Q: What is the target, and where is the binder meant to sit?

A: The target is tetratricopeptide repeat protein 26, or a portion of it. Its site is a helical surface where hydrophobic side chains lie among polar and charged ones. All structures and outcomes here come from computational predictions of the interface, not from measurement.

Q: The target sequence is: MNRKARLAWELYLKMETSDESFSLLQLIANDCYKMGQFYYAAKAFDVLERLDPNPEYWEGKRGACVGVFQQIIAGHEPRETLRDILQILRNTGNPQVEYIIRVMKKWAKDNRVPVS

The starting minibinder, 85 residues long, is: SPFVIDRRLYDDDEVEDILNFLDELSAGGLEEDAERIAEALNQGDVDRAVEIAIEALARHPGNSVLGPGIDQLIVLSLVKKDAAR

Co-folded model of the target and the binder:
Amino acid sequence: MNRKARLAWELYLKMETSDESFSLLQLIANDCYKMGQFYYAAKAFDVLERLDPNPEYWEGKRGACVGVFQQIIAGHEPRETLRDILQILRNTGNPQVEYIIRVMKKWAKDNRVPVS
Amino acid sequence: SPFVIDRRLYDDDEVEDILNFLDELSAGGLEEDAERIAEALNQGDVDRAVEIAIEALARHPGNSVLGPGIDQLIVLSLVKKDAAR
């Protein structure tokens, strides 16, 4: 629902890779996280982690994905989004992500939410 | 694993993941913190387990297991609270 987050993400997607696009990505990640727009924060942190494997970006991605999950449980985010955040989590090289993924998948199974 | 998790409170997959987290903590030198976390989980108090893990991270900010483990416990707490409704 936040038009600004979606428009910023769409702008990022149209830009060629550059210092400017990287700065926009950092802005999306940090500002969306602070505003509770966790879906776009997660997407931005996911790209940041792949471009620059800084532990801070993994931490932000993980927190944003948990935030999306909380919003899904609360009914404030479409349940279909769970498939997206599971994929985002799987993009990391950190093997401890599996603990988080398994809990989310168990919830999905118990609530008949298809995740693949 | 030297840790015991109450299977009346957590299913087999949850127990396996909890034990893996506690084993990794213990292997990293945080056995006392892992024991306190296990104790809280065996009381059914997942939020207390999160608190203990956050306190442990404050004392051991370089530990790479605690951050992901805290998030695992937070997600577990959310799921357990949702099921209780």
């Amino acid at each position: 629902m936040n038009r600004k987050a979606r428009l910023a993400w769409e702008l990022y997607l149209k830009m060629e890779t550059s210092d400017e696009s990287f700065s926009l990505l950092q802005l999306i990640a940090n500002d969306c996280y602070k505003m509770g727009q966790f879906y776009y924060a997660a997407k931005a942190f996911d790209v940041l982690e792949r471009l620059d494997p800084n532990p801070e970006y993994w931490e932000g991605k993980r927190g944003a994905c948990v935030g999306v999950f909380q919003q899904i449980i609360a009914g404030h985010e479409p349940r279909e989004t769970l498939r997206d955040i599971l994929q985002i989590l799987r993009n990391t090289g950190n093997p401890q992500v599996e603990y988080i993924i398994r809990v989310m998948k168990k919830w999905a199974k118990d609530n008949r939410v298809p995740v693949s | 694993s030297p840790f015991v998790i109450d299977r009346r409170l957590y299913d087999d997959d949850e127990v396996e993941d909890i034990l893996n987290f506690l084993d990794e903590l213990s292997a990293g030198g945080l056995e006392e913190d892992a024991e306190r976390i296990a104790e809280a989980l065996n009381q059914g108090d997942v939020d207390r387990a999160v608190e203990i893990a956050i306190e442990a991270l404050a004392r051991h900010p370089g530990n790479s297991v605690l951050g992901p483990g805290i998030d695992q416990l937070i997600v577990l707490s959310l799921v357990k609270k949702d099921a209780a409704r």

How do they meet?

A: Binder helix 4 lies along the site, setting Val75 and Val79 against a hydrophobic patch that includes target Phe69, Val103 and Trp107. From helix 1 and the preceding loop, binder Asp17 and Asp11 form salt bridges with target Arg102 and Lys106. Each trial mutates the best binder so far, called the parent sequence, and is compared with it.

Q: Binder Glu24 hydrogen-bonds to target Gln96 and Tyr99, and binder Pro68 rests against target Arg62 and Gln96. What about valine in place of Glu24 and tryptophan in place of Pro68?

A: Predicted affinity falls, and no reliable pose emerges. Lost hydrogen bonds or crowding by the large indole ring could be responsible.

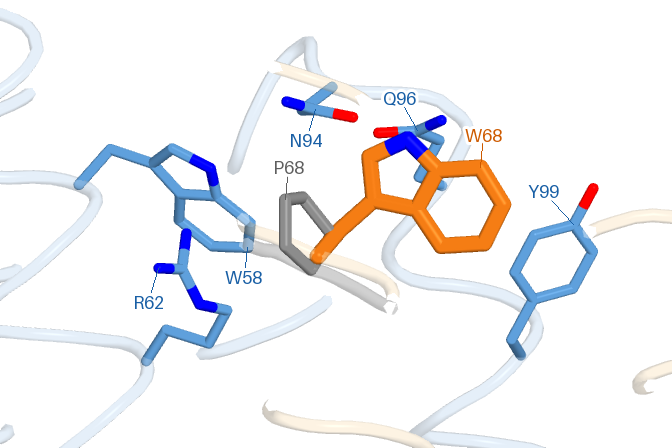
Tryptophan in place of Pro68, overlaid on the parent's pose near target Arg62, Gln96 and Tyr99, with the old side chain gray, the new one orange and target residues blue. Here and below, any dashes link polar atoms that lie close in one sampled model; some don't hold up in repeat predictions, and the text doesn't count them.

Q: And glutamate in place of Gly67, which grazes target Arg62?

A: It is expected to hurt, and the binder's placement becomes uncertain. Nearby target Glu59 may repel the acid, or there may be little room for a side chain.

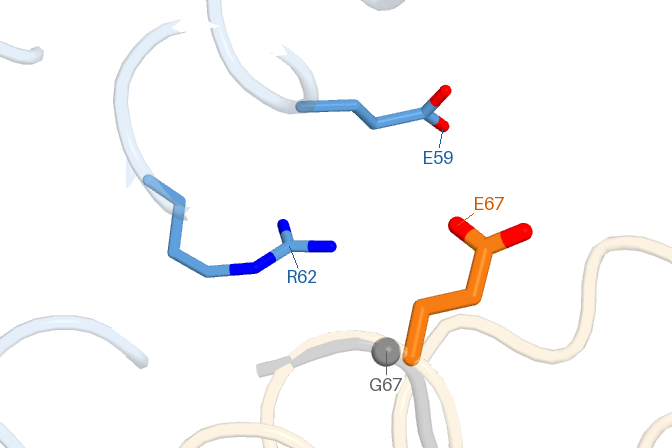
Glutamate in place of Gly67, with target Glu59 and Arg62.

Q: Binder Leu76 only brushes target Val103. What does tyrosine in place of Leu76 do?

A: It comes out behind in the prediction, without a dependable pose. The larger, more polar ring may fit less well than leucine.

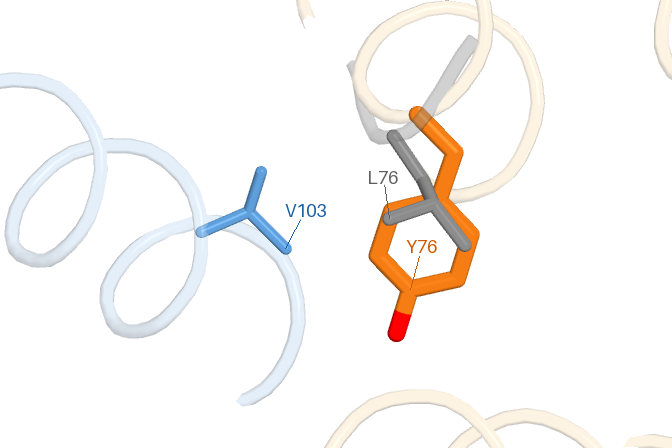
Tyrosine in place of Leu76, with target Val103.

Q: How about phenylalanine in place of Glu24, the hydrogen-bonding residue, with aspartate in place of Leu78, which leans on target Gln70?

A: Predicted affinity falls, and the contacts cannot be trusted. Phenylalanine cannot replace those hydrogen bonds, while aspartate offers less packing surface and suits helices poorly, so either could be at fault.

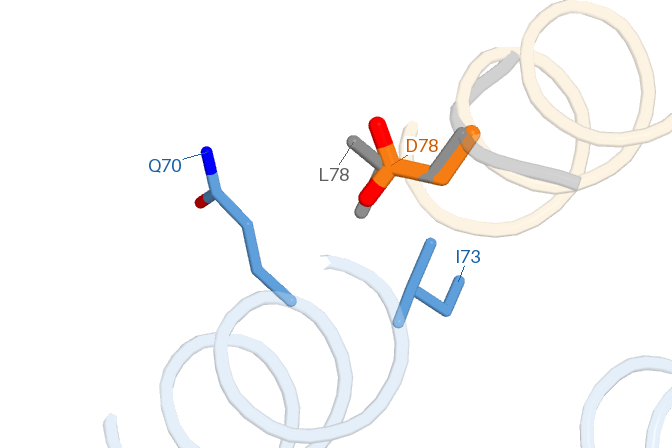
Aspartate in place of Leu78, overlaid on the parent's pose beside target Gln70 and Ile73.

Q: Binder Phe21 has no lasting target contact, and binder Ser64, in a loop, just reaches target Gln96. What of valine in place of Phe21 and glutamine in place of Ser64?

A: The pair is expected to hurt and leaves the pose unresolved. It might disturb the binder's own packing or its loop shape.

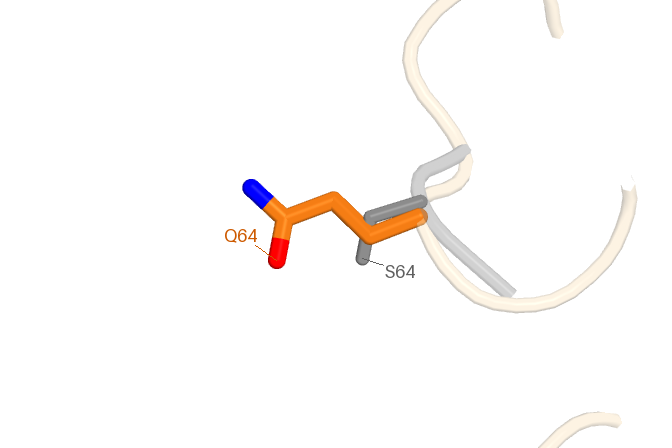
Glutamine in place of Ser64, overlaid on the parent's pose.

Q: Take asparagine in place of Ser64 and leucine in place of Asp82, which meets target Ile73 and hydrogen-bonds to target Trp107. What follows?

A: This variant comes out behind in the prediction, with no clear placement. Leucine's side chain cannot accept that hydrogen bond, though the loop mutation may also contribute.

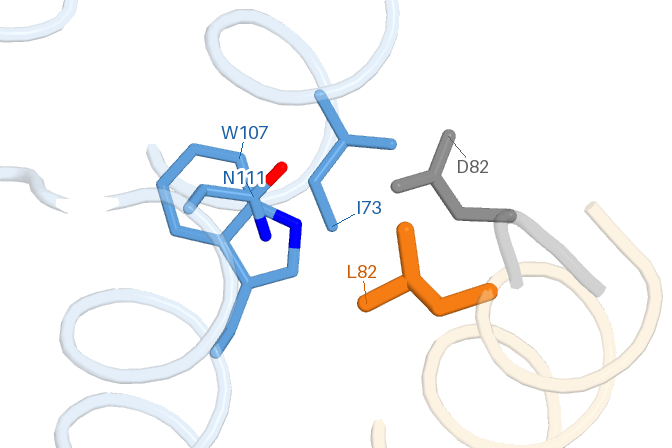
Leucine in place of Asp82, with target Ile73, Trp107 and Asn111.

Q: What about isoleucine in place of Val46 and alanine in place of Val50, helix 3 residues without persistent target contacts?

A: Predicted affinity rises, and both mutations enter the parent sequence. Neither new residue engages the target, so contacts do not explain the gain. The binder's helices may settle together better.

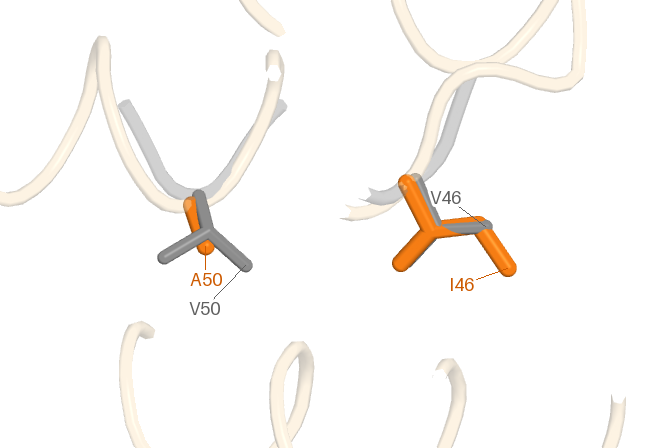
Isoleucine in place of Val46 and alanine in place of Val50.

Q: And lysine in place of Leu57, also in helix 3 and without a regular target partner?

A: Predicted affinity rises sharply, and the mutation is kept. The lysine makes no stable target contact either. Longer-range attraction to target Glu59 is possible, but that is a guess.

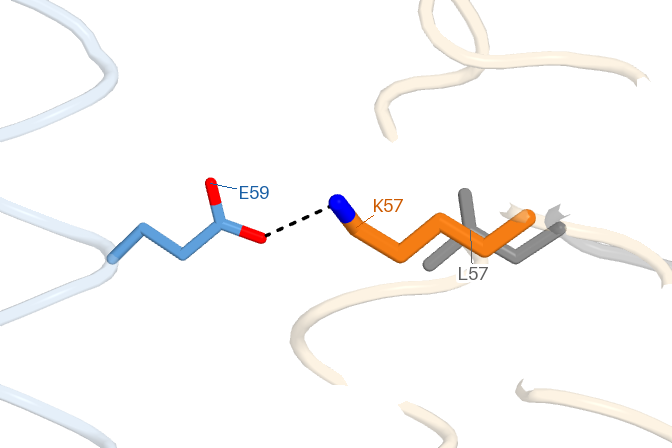
Lysine in place of Leu57, with target Glu59.

Q: Binder Val79 now nestles against target Phe69, Val103 and Trp107, while the binder's terminal Arg85 grazes target Ile73. What happens with tryptophan in place of Val79 and leucine in place of Arg85?

A: The pair comes out far behind in the prediction. Tryptophan touches target Val103, Lys106 and Trp107 but loses Phe69, and leucine holds no contact. The ring may be too large for valine's niche, although losing arginine could add to the cost.

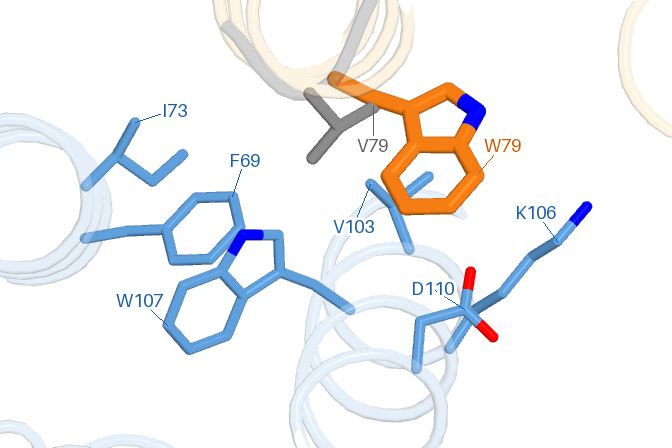
Tryptophan in place of Val79, with target Phe69, Val103, Lys106 and Trp107.

Q: Binder Asp17 lies against target Tyr99 and pairs with target Arg102. How does isoleucine in place of Asp17 fare alongside valine in place of Arg85?

A: Together they are expected to hurt. Isoleucine keeps the tyrosine contact but loses the salt bridge, and valine stays off the target. Binder Gln72 gains contact with target Ile100, apparently too little to compensate.

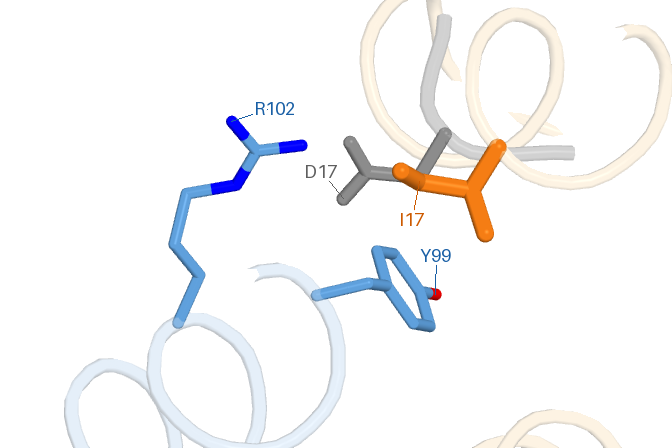
Isoleucine in place of Asp17, with target Tyr99 and Arg102.

Q: What about glutamine in place of Gly69, which has no consistent target contact, and alanine in place of Val75, which sits against target Val66, Phe69 and Val103?

A: Predicted affinity falls. Glutamine finds no partner, and alanine no longer reaches target Val66. Binder Ser64 also loses a backbone hydrogen bond to target Gln96, and binder Val79 loses target Val103. Alanine probably underfills the patch, though its effect is not isolated.

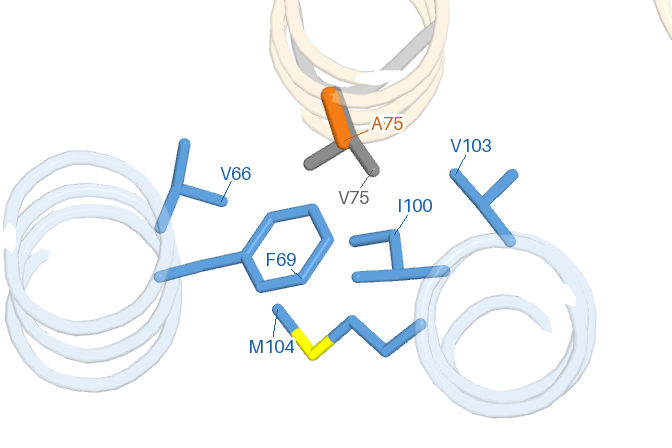
Alanine in place of Val75, with target Val66, Phe69 and Val103.

Q: Binder Asp13 brushes target Arg102 and Lys106, and binder Asp71 touches target Val66 and forms a salt bridge with target Arg62. What of proline in place of Asp13 and asparagine in place of Asp71?

A: Predicted affinity falls steeply, and no trustworthy pose remains. Neutral asparagine cannot keep the salt bridge, and proline may distort helix 1.

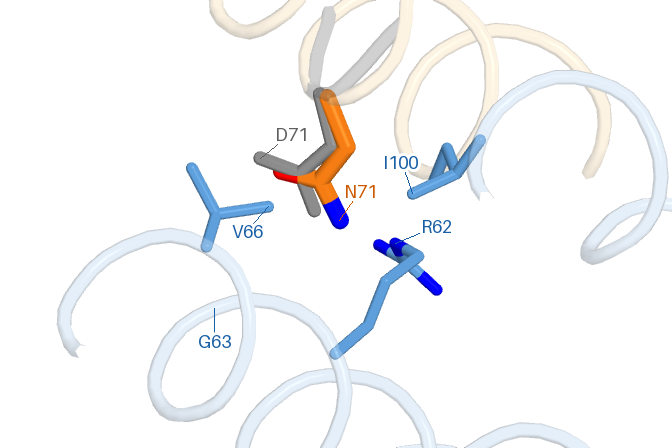
Asparagine in place of Asp71, overlaid on the parent's pose near target Arg62 and Val66.

Q: Given that binder Arg85 only skims target Ile73, what does tyrosine in place of Arg85 do alone?

A: It is expected to hurt. Tyrosine makes no lasting contact, but so small a change in contacts explains little. Arginine's charge or polarity may suit the chain end.

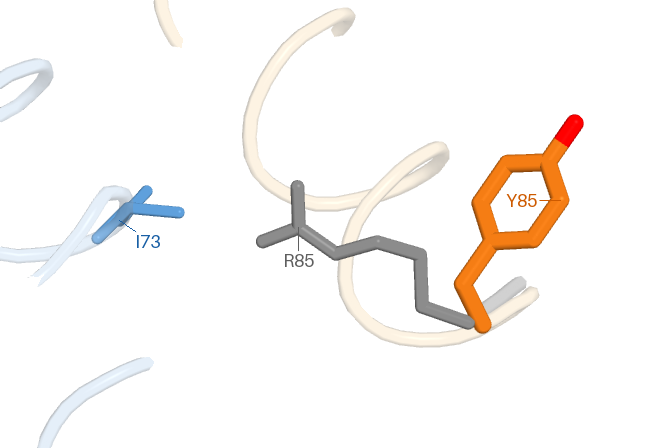
Tyrosine in place of Arg85, with target Ile73.

Q: How about aspartate in place of Glu14, now paired with target Lys106, and glycine in place of Asp82, the partner of target Ile73 and Trp107?

A: The prediction puts this variant far behind. The salt bridge survives, but glycine loses both contacts. That points toward position 82, where glycine may also loosen the helix, without ruling out a cost at position 14.

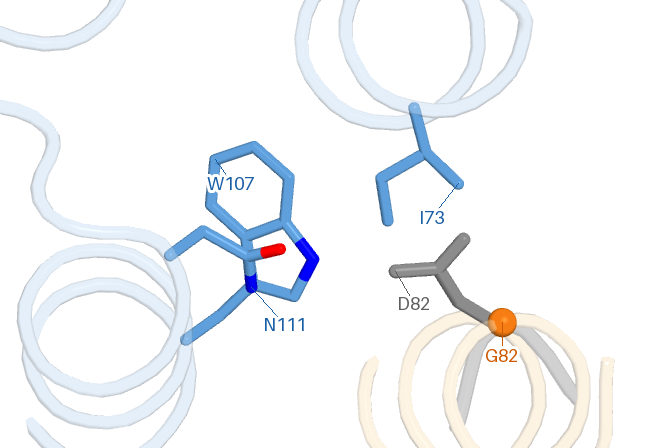
Glycine in place of Asp82, with target Ile73, Trp107 and Asn111.

Q: And lysine in place of Leu76, the residue lightly touching target Val103?

A: Predicted affinity falls. Lysine lies against target Tyr99 and hydrogen-bonds to it, but binder Asp11 loses its salt bridge with target Lys106. Since tyrosine also fares worse here, the position may prefer a nonpolar side chain of moderate size.

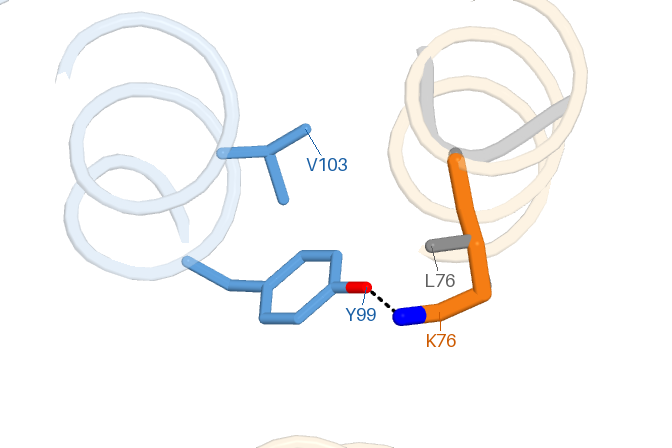
Lysine in place of Leu76, with target Tyr99 and Val103.

Q: What about glutamate in place of Ala27, which has no sustained target contact, and tyrosine in place of Gln72, which rests on target Tyr99?

A: The pair comes out far ahead in the prediction and joins the parent sequence. Tyrosine touches both target Tyr99 and Val103, while glutamate stays unengaged. The aromatic ring plausibly covers more hydrophobic surface, though the trial does not separate the two mutations.

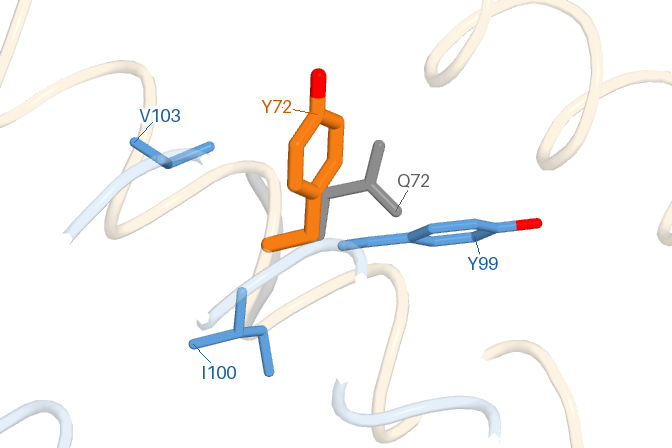
Tyrosine in place of Gln72, with target Tyr99, Ile100 and Val103.

Q: Which design is best overall?

A: The binder carrying Glu27, Ile46, Ala50, Lys57 and Tyr72 has a confidently modelled interface and predicted affinity far above the start. Its sequence is: SPFVIDRRLYDDDEVEDILNFLDELSEGGLEEDAERIAEALNQGDIDRAAEIAIEAKARHPGNSVLGPGIDYLIVLSLVKKDAAR

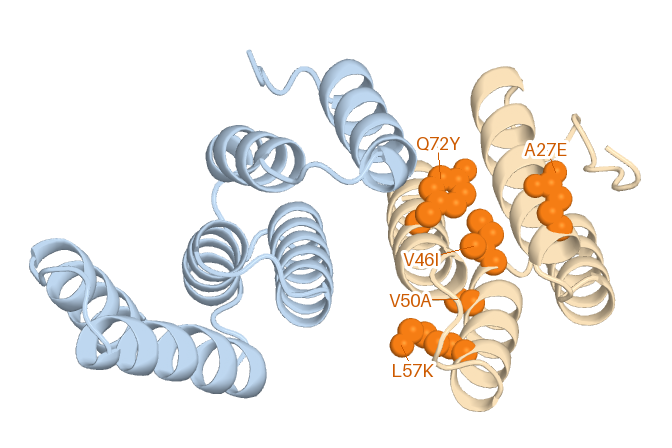
The final complex, with the target pale blue, the binder pale orange and side chains that differ from the start as orange spheres.

Q: What does this target want from a binder?

A: The predictions favor compact hydrophobic side chains along binder helix 4: Val75 and Val79 against the patch around target Phe69 and Val103, and binder Leu78 beside target Gln70. The best design adds an aromatic ring at binder position 72, spanning target Tyr99 and Val103. Around this core, binder Asp11, Asp17 and Asp71 pair with target Lys106, Arg102 and Arg62, respectively, and binder Asp82 hydrogen-bonds to target Trp107. The retained helix 3 mutations are also expected to help, despite lacking steady contacts.

On the binder, the predictions disfavor glutamate at 67, tyrosine or lysine at 76, and tyrosine at 85. Less certainly, because the mutations come in pairs, they argue against removing the interface acids, adding bulk at 68 or 79, and shrinking Val75.